Scientist: What are the two sequences?

Colleague: The target is the ribosomal silencing factor RsfS from Planctomycetaceae: MTNATQTRVSKTDGQVTAIRSEAVVQRALENACRIANVCDEYRGLDTVVLDLTQVTPLFDYFVVTTGKSRRQLHAIADHSDDAMRDVGSQRRSTSGYETEWVCQDYGDVVLHVFSPDARNLYDLENLWADAPRVDWQAAVNNA

The starting binder is a nanobody: DVQLQASGGGSVQAGGSLRLSCVASQNIDSINIMGWYRQVPGSQRERVALIVVRINNYAGSVEGRFTISRDNAKNSIYLQMNNLKPEDSAVYYCRAFDGREYWGQGTQVTVSS

The predicted pose of the binder on its target:
């Protein structure tokens, strides 16, 4: 009898998809709420947390918010990064920092900071309209 | 300013495969949305496949049959289309979005029953 070690390569992005534990998903939820709290603290508008855990194995949550000025977009992005560093989560990439859509990828959570016009134009939430929304305000209020 | 050049269309029998390519004129590392749309005469362009950050998003009608991929070293994205059906016949357009919208020229895909 031959025991075969099976390694499966991800079909869409060329990376091996790991099985996530409940602890990893729970930590991602905590981090998403942490970022949403920063968005609120820096007066981000219409902050939404999308639960992608049943949609894709690549990410757990998107946090989406709106800033009215480039200075506010940067403040939200920079302070979110500070908060994540404080809990040991390293930013994997930032894109669009000088645009109306700042995107910060932490692996498990991705922060999207839009201007009002960009949020309406890109309509990112509609691509995953079926994804559940997290009641992040309840989580922040209980802390 | 991003210019996109799409290629790889052609004619194929139902059940066949095609691979579309789209080459960008500049580095694409920082482009948040790239992907493919298609259009049949008399209809609006419809989403086929997008890469948003690192997540692939597919129209339901192509999921499991089409695979989008990105090669930043070649400033390119690709659409592997397997198990093609007559209803996949359309002009396919690549799109890039970096705060401004860029479209490639279309490439015709024709699937015969």

Numbering is sequential along each chain, not an antibody scheme. All structures and outcomes here are computed predictions, not measurements.

Scientist: What does the site look like?

Colleague: It is largely hydrophobic. The binder's CDR1 loop meets target strand residues Ser95, Trp101 and Cys103. CDR2 covers a patch including target Phe59, Phe62, Leu124, Leu127 and Trp128, and reaches Asp105. CDR3 lies against target Leu121 and Tyr122. Each edit is made to the template, meaning the best binder so far.

Scientist: Take arginine 54 to tryptophan, in CDR2. Is the predicted binder better, worse or equivalent?

Colleague: Far worse. Arg54 rests against target Phe59 and forms a salt bridge with Asp105, despite the target's positive Arg92 nearby. The variant has no reliable placement on the target. Tryptophan removes the charge and adds bulk, and either could be responsible.

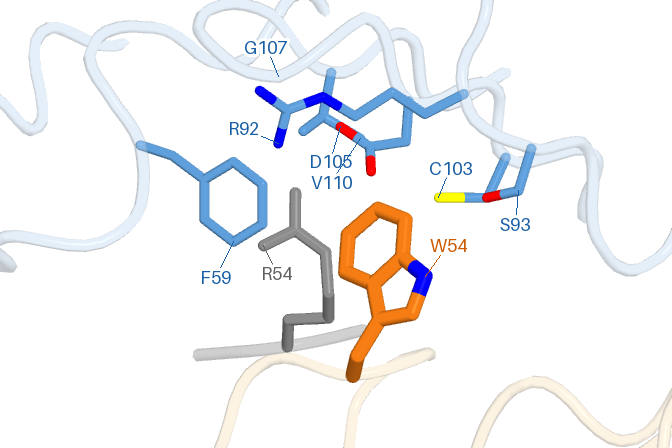
Arginine 54 to tryptophan, with the old side chain gray, the new one orange, and target residues including Phe59, Arg92 and Asp105 blue. Dashes in these pictures mark polar contacts in a single prediction; the description keeps to bonds found in a majority of the models.

Scientist: Does tyrosine 58 to glutamate, also in CDR2, improve predicted binding?

Colleague: No, it is a large regression. Tyr58 has no steady contact with the target, yet the binding pose becomes uncertain. The contacts don't explain this.

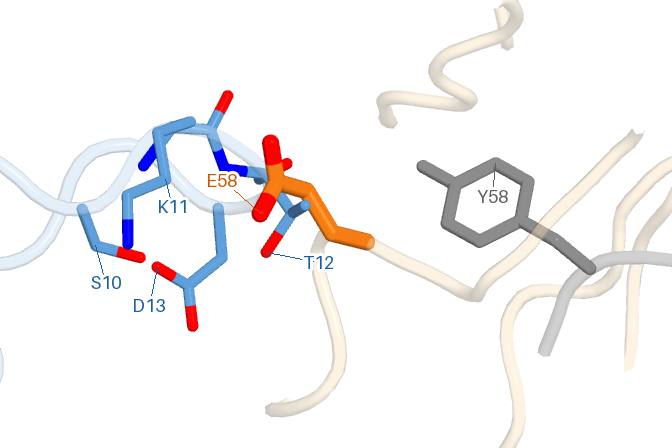
Tyrosine 58 to glutamate, overlaid on the template's pose, with target Ser10, Lys11, Thr12 and Asp13.

Scientist: Does asparagine 57 to valine improve the modelled fit?

Colleague: No, predicted binding worsens sharply. Asn57, in CDR2, lies against target Trp128, while the variant finds no convincing pose. Valine's branched, nonpolar side chain may suit this part of the loop poorly.

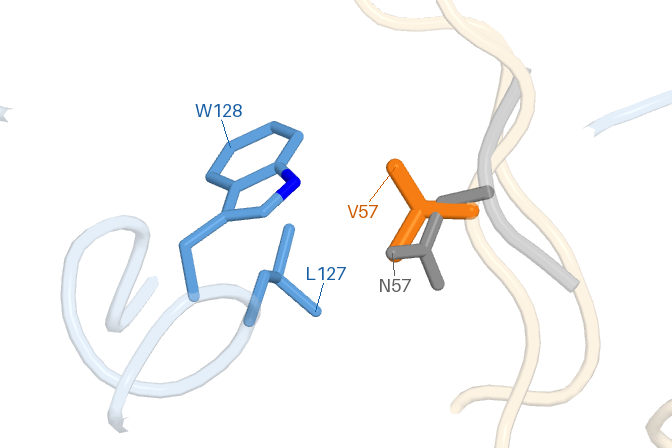
Asparagine 57 to valine, with target Leu127 and Trp128.

Scientist: Does valine 53 to threonine reduce expected binding?

Colleague: Yes, it is predicted to. Val53, in CDR2, touches target Cys103, and with threonine the placement is uncertain. The shapes are similar, so putting a hydroxyl into a nonpolar contact may be the cost.

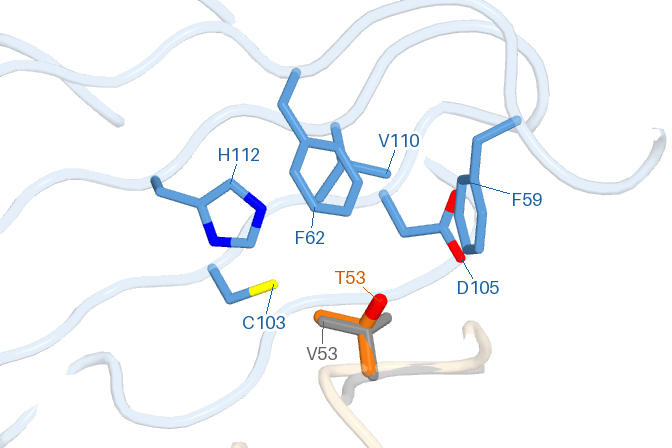
Valine 53 to threonine, with target Phe62, Cys103, Val110 and His112.

Scientist: How does aspartate 98 to glutamate, in CDR3, compare?

Colleague: It is predicted to be about equivalent, so the template stays. Asp98 only grazes target Thr99 and Tyr122, and glutamate makes no lasting contact. Keeping the charge at a peripheral position probably changes little.

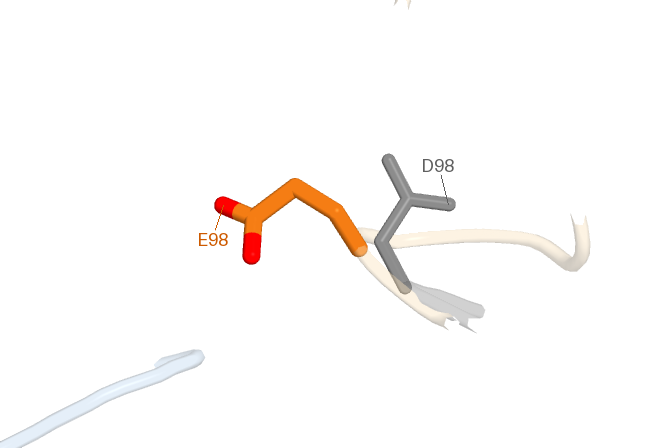
Aspartate 98 to glutamate, with no target residue close enough to draw.

Scientist: Is asparagine 32 to aspartate, in CDR1, an improvement?

Colleague: No, a predicted regression. Asn32 hydrogen-bonds to target Ser95 and sits against Trp101 and Cys103. The variant cannot be placed with confidence. Aspartate lacks the amide's hydrogen-bond donor, and its charge may be costly against those nonpolar side chains.

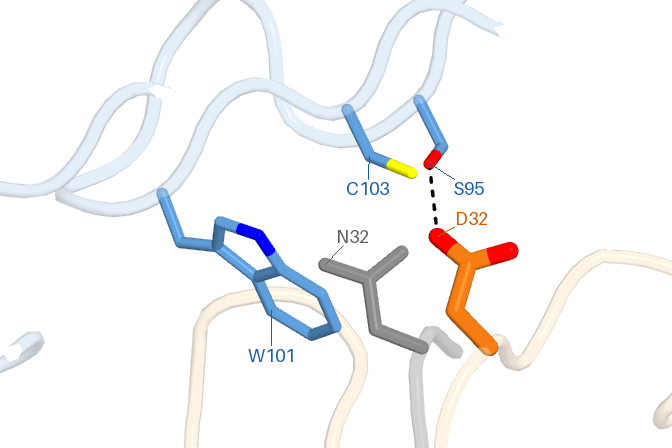
Asparagine 32 to aspartate, with target Ser95, Trp101 and Cys103.

Scientist: Does asparagine 57 to tyrosine make the surfaces more complementary?

Colleague: No, computed binding is much worse. An aromatic ring could in principle stack on target Trp128, where Asn57 rests, but no dependable pose emerges. The ring may not fit there.

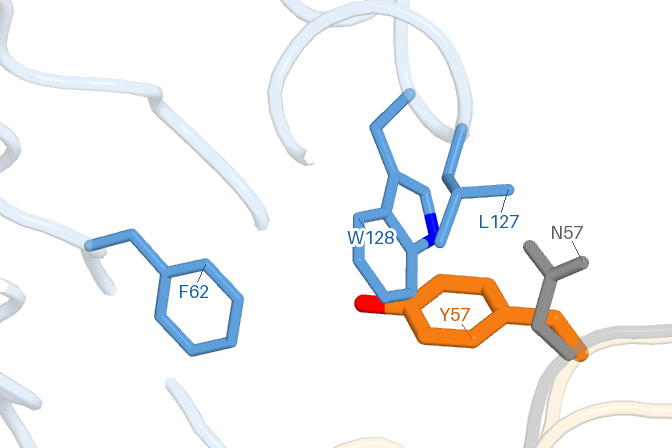
Asparagine 57 to tyrosine, overlaid on the template's pose, with target Phe62, Leu127 and Trp128.

Scientist: Does valine 52 to tryptophan weaken predicted binding?

Colleague: Yes, the predicted loss is large. Val52, in CDR2, nestles against target Leu124 and Trp128. The variant has no settled pose, plausibly because tryptophan overfills that space.

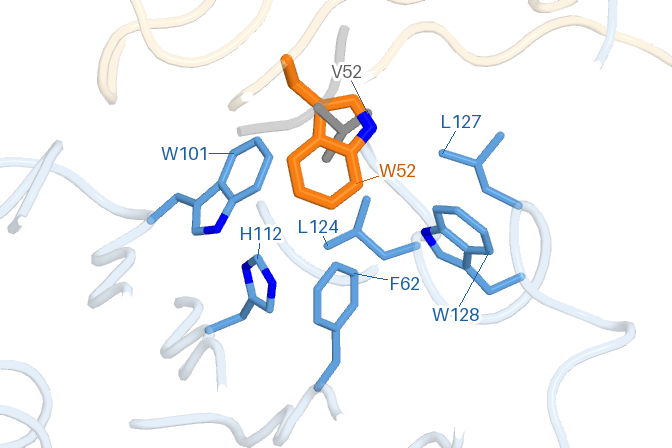
Valine 52 to tryptophan, with target Phe62, Trp101, Leu124 and Trp128.

Scientist: And valine 52 to alanine: better, worse or equivalent?

Colleague: Far worse in the prediction, with no trustworthy placement. Alanine is probably too short to keep valine's contacts with target Leu124 and Trp128.

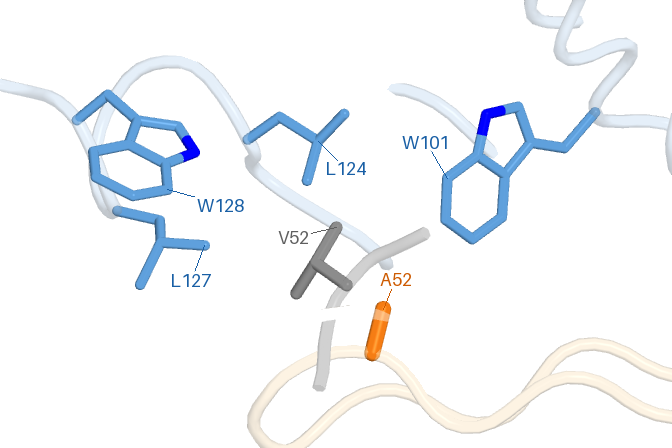
Valine 52 to alanine, with target Trp101, Leu124, Leu127 and Trp128.

Scientist: Does arginine 54 to valine improve on the template?

Colleague: No, predicted binding falls steeply and the pose is unresolved. Valine cannot form the salt bridge to target Asp105. Since small and large neutral replacements both do badly, losing that bridge is a plausible shared cause.

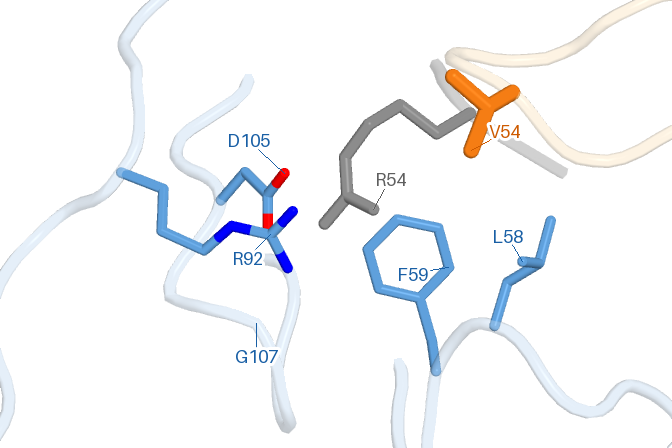
Arginine 54 to valine, with target Phe59, Arg92 and Asp105.

Scientist: Does valine 52 to leucine give a better fit?

Colleague: No, modelled binding worsens, and the variant's contacts are uncertain. Leucine stays hydrophobic but is longer and branches differently, which may disturb the fit against target Leu124 and Trp128.

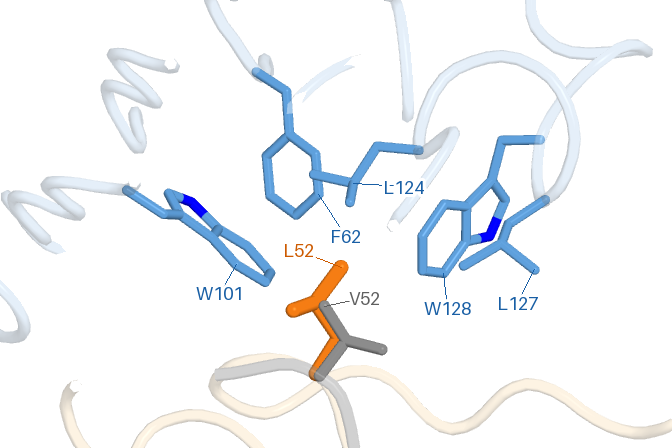
Valine 52 to leucine, with target Phe62, Leu124 and Trp128.

Scientist: Does valine 52 to isoleucine reduce computed binding?

Colleague: Yes, the computed drop is large, and no reliable pose remains. Isoleucine adds just one carbon. With smaller and larger replacements all losing, the space by target Leu124 and Trp128 seems closely matched to valine.

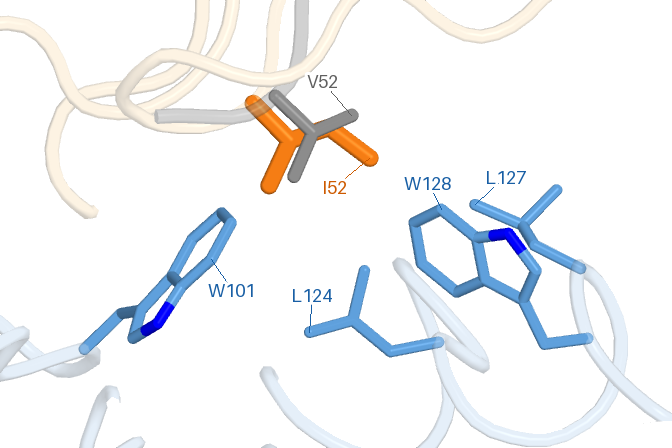
Valine 52 to isoleucine, with target Trp101, Leu124, Leu127 and Trp128.

Scientist: How do you rate asparagine 56 to aspartate, in CDR2?

Colleague: As a worse predicted binder. Asn56 holds no consistent contact with the target, and the variant's placement is doubtful, so the contacts offer no explanation.

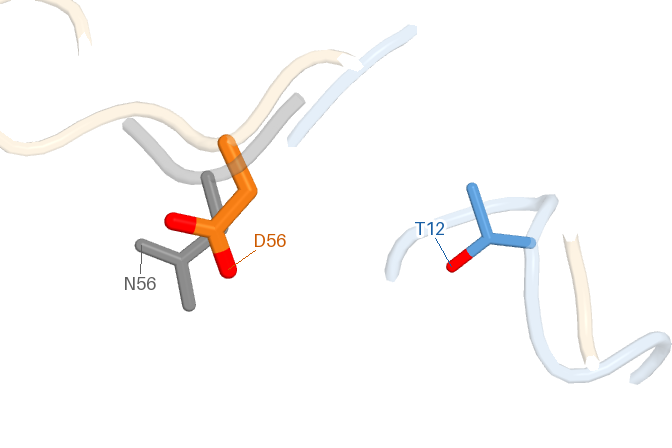
Asparagine 56 to aspartate, with target Thr12.

Scientist: Is isoleucine 33 to phenylalanine, in CDR1, an improvement?

Colleague: Yes, a predicted improvement. Ile33 touches target Trp101, and phenylalanine keeps that contact while also reaching Tyr122. The larger ring probably helps by spanning both aromatic side chains. This variant becomes the template.

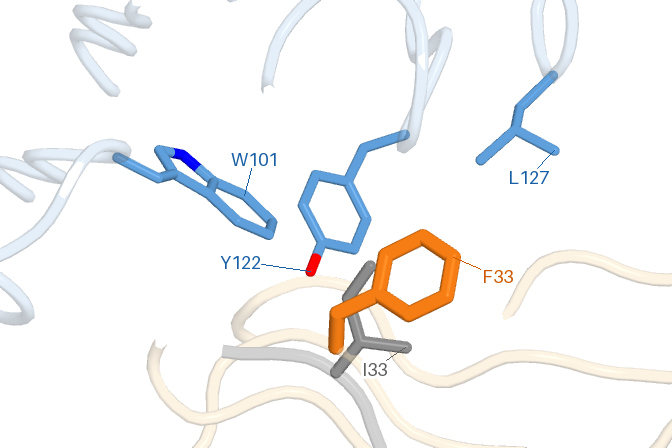
Isoleucine 33 to phenylalanine, with target Trp101, Tyr122 and Leu127.

Scientist: Does isoleucine 55 to leucine, in CDR2, improve complementarity?

Colleague: No, predicted binding is about unchanged. Both side chains lie against target Thr56, Phe59, Phe62 and Trp128, suggesting that this patch accepts either hydrophobic shape. The template keeps isoleucine.

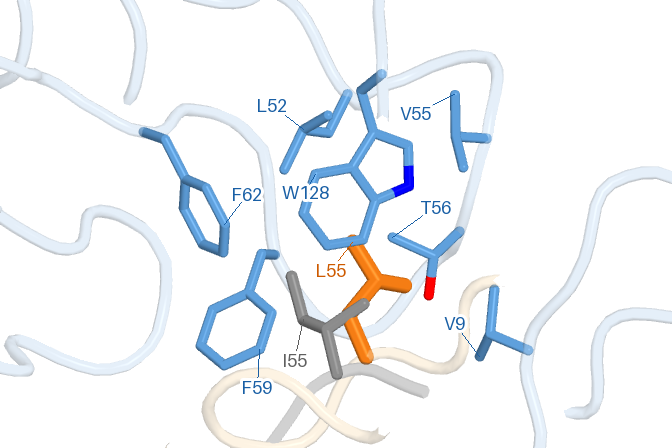
Isoleucine 55 to leucine, with target Thr56, Phe59, Phe62 and Trp128.

Scientist: Does isoleucine 55 to aspartate reduce expected binding?

Colleague: Yes, it is predicted to. Aspartate hydrogen-bonds to target Thr56 and touches Leu58 and Phe59, but gives up Phe62 and Trp128. Elsewhere, binder Val52 loses target Leu124 and binder Asn57 loses target Trp128, while binder Arg95 gains target Tyr122. The gains apparently cannot repay the lost hydrophobic packing.

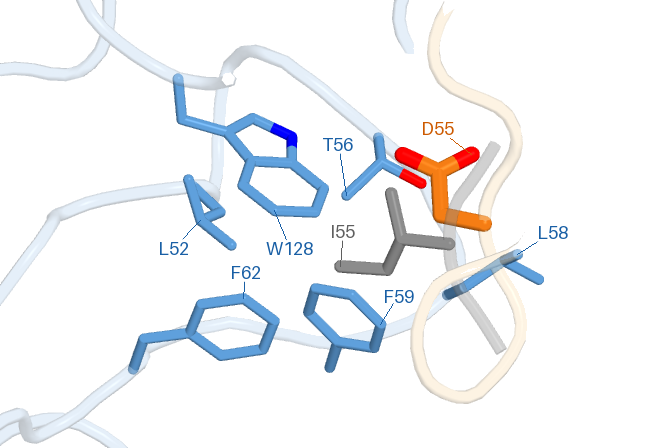
Isoleucine 55 to aspartate, with target Thr56, Leu58, Phe59, Phe62 and Trp128.

Scientist: Is asparagine 57 to histidine better, worse or equivalent?

Colleague: Far worse, by prediction. In this template, Asn57 rests on target Trp128 and hydrogen-bonds to the backbone of Leu127. Histidine, like valine and tyrosine, leaves the pose undetermined. The small amide may offer a geometry that none of them reproduces.

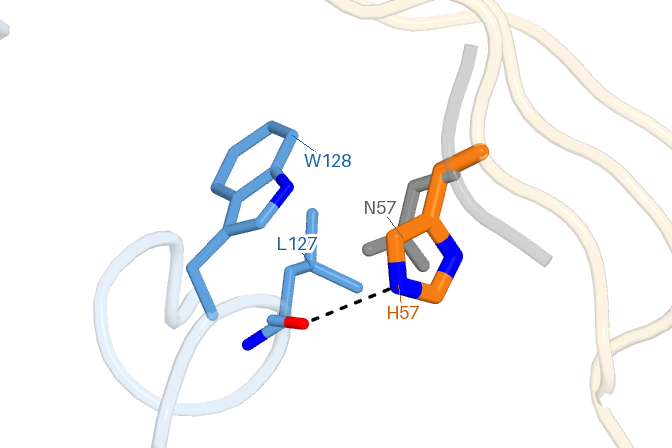
Asparagine 57 to histidine, with target Leu127 and Trp128.

Scientist: Does asparagine 32 to tyrosine improve predicted binding?

Colleague: Yes, this trial gives a large predicted improvement. In the template, Asn32 only touches target Trp101 and Cys103. Tyrosine keeps both, adds Ser95 and Gly96, and hydrogen-bonds to the Trp101 backbone.

CDR2 gains too: binder Val52 reaches target Phe62, binder Ile55 reaches target Leu52, and binder Arg54 hydrogen-bonds to the backbone of target Gly107. By covering more of the strand surface, the ring may seat the whole nanobody better. The edit is kept.

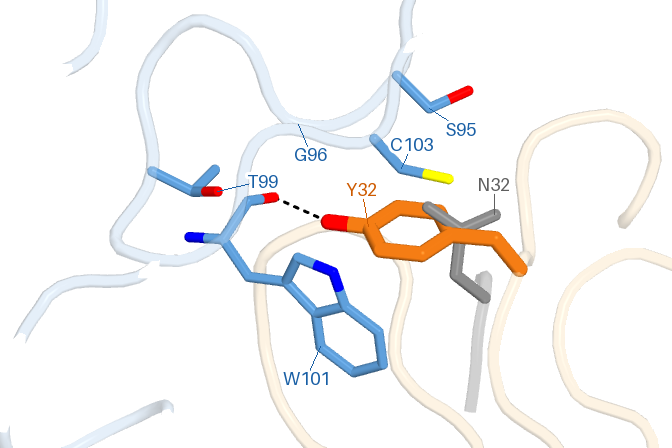
Asparagine 32 to tyrosine, with target Ser95, Gly96, Trp101 and Cys103.

Scientist: Which design is best overall?

Colleague: The one combining isoleucine 33 to phenylalanine with asparagine 32 to tyrosine: DVQLQASGGGSVQAGGSLRLSCVASQNIDSIYFMGWYRQVPGSQRERVALIVVRINNYAGSVEGRFTISRDNAKNSIYLQMNNLKPEDSAVYYCRAFDGREYWGQGTQVTVSS

It is predicted to bind far better than the start, though its modelled interface is only moderately confident.

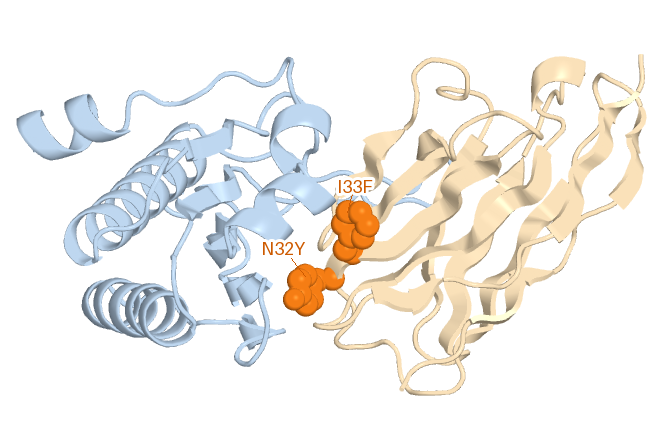
The final complex, with the target pale blue, the binder pale orange, and binder Tyr32 and Phe33 as orange spheres.

Scientist: So what does this target want from a binder?

Colleague: The predictions favor aromatic side chains in CDR1: Tyr32 over target Trp101 and Cys103, and Phe33 against target Trp101 and Tyr122. In CDR2, they favor keeping compact Val52 against target Phe62, Leu124 and Trp128, nonpolar Val53 beside it, and Arg54 paired with target Asp105. Binder position 55 takes isoleucine or leucine, while Asn57 suits the target's Leu127 backbone and Trp128.

In the final model, binder Arg47 and Leu50 also touch target Leu127, and binder Arg95 and Phe97 touch target Tyr122, but no trial tests them.

The predictions argue against resizing binder Val52, making position 53 polar, or replacing Arg54 or Asn57. They also disfavor acidic residues at binder positions 32, 55, 56 and 58, even though the last two make no steady contact with the target.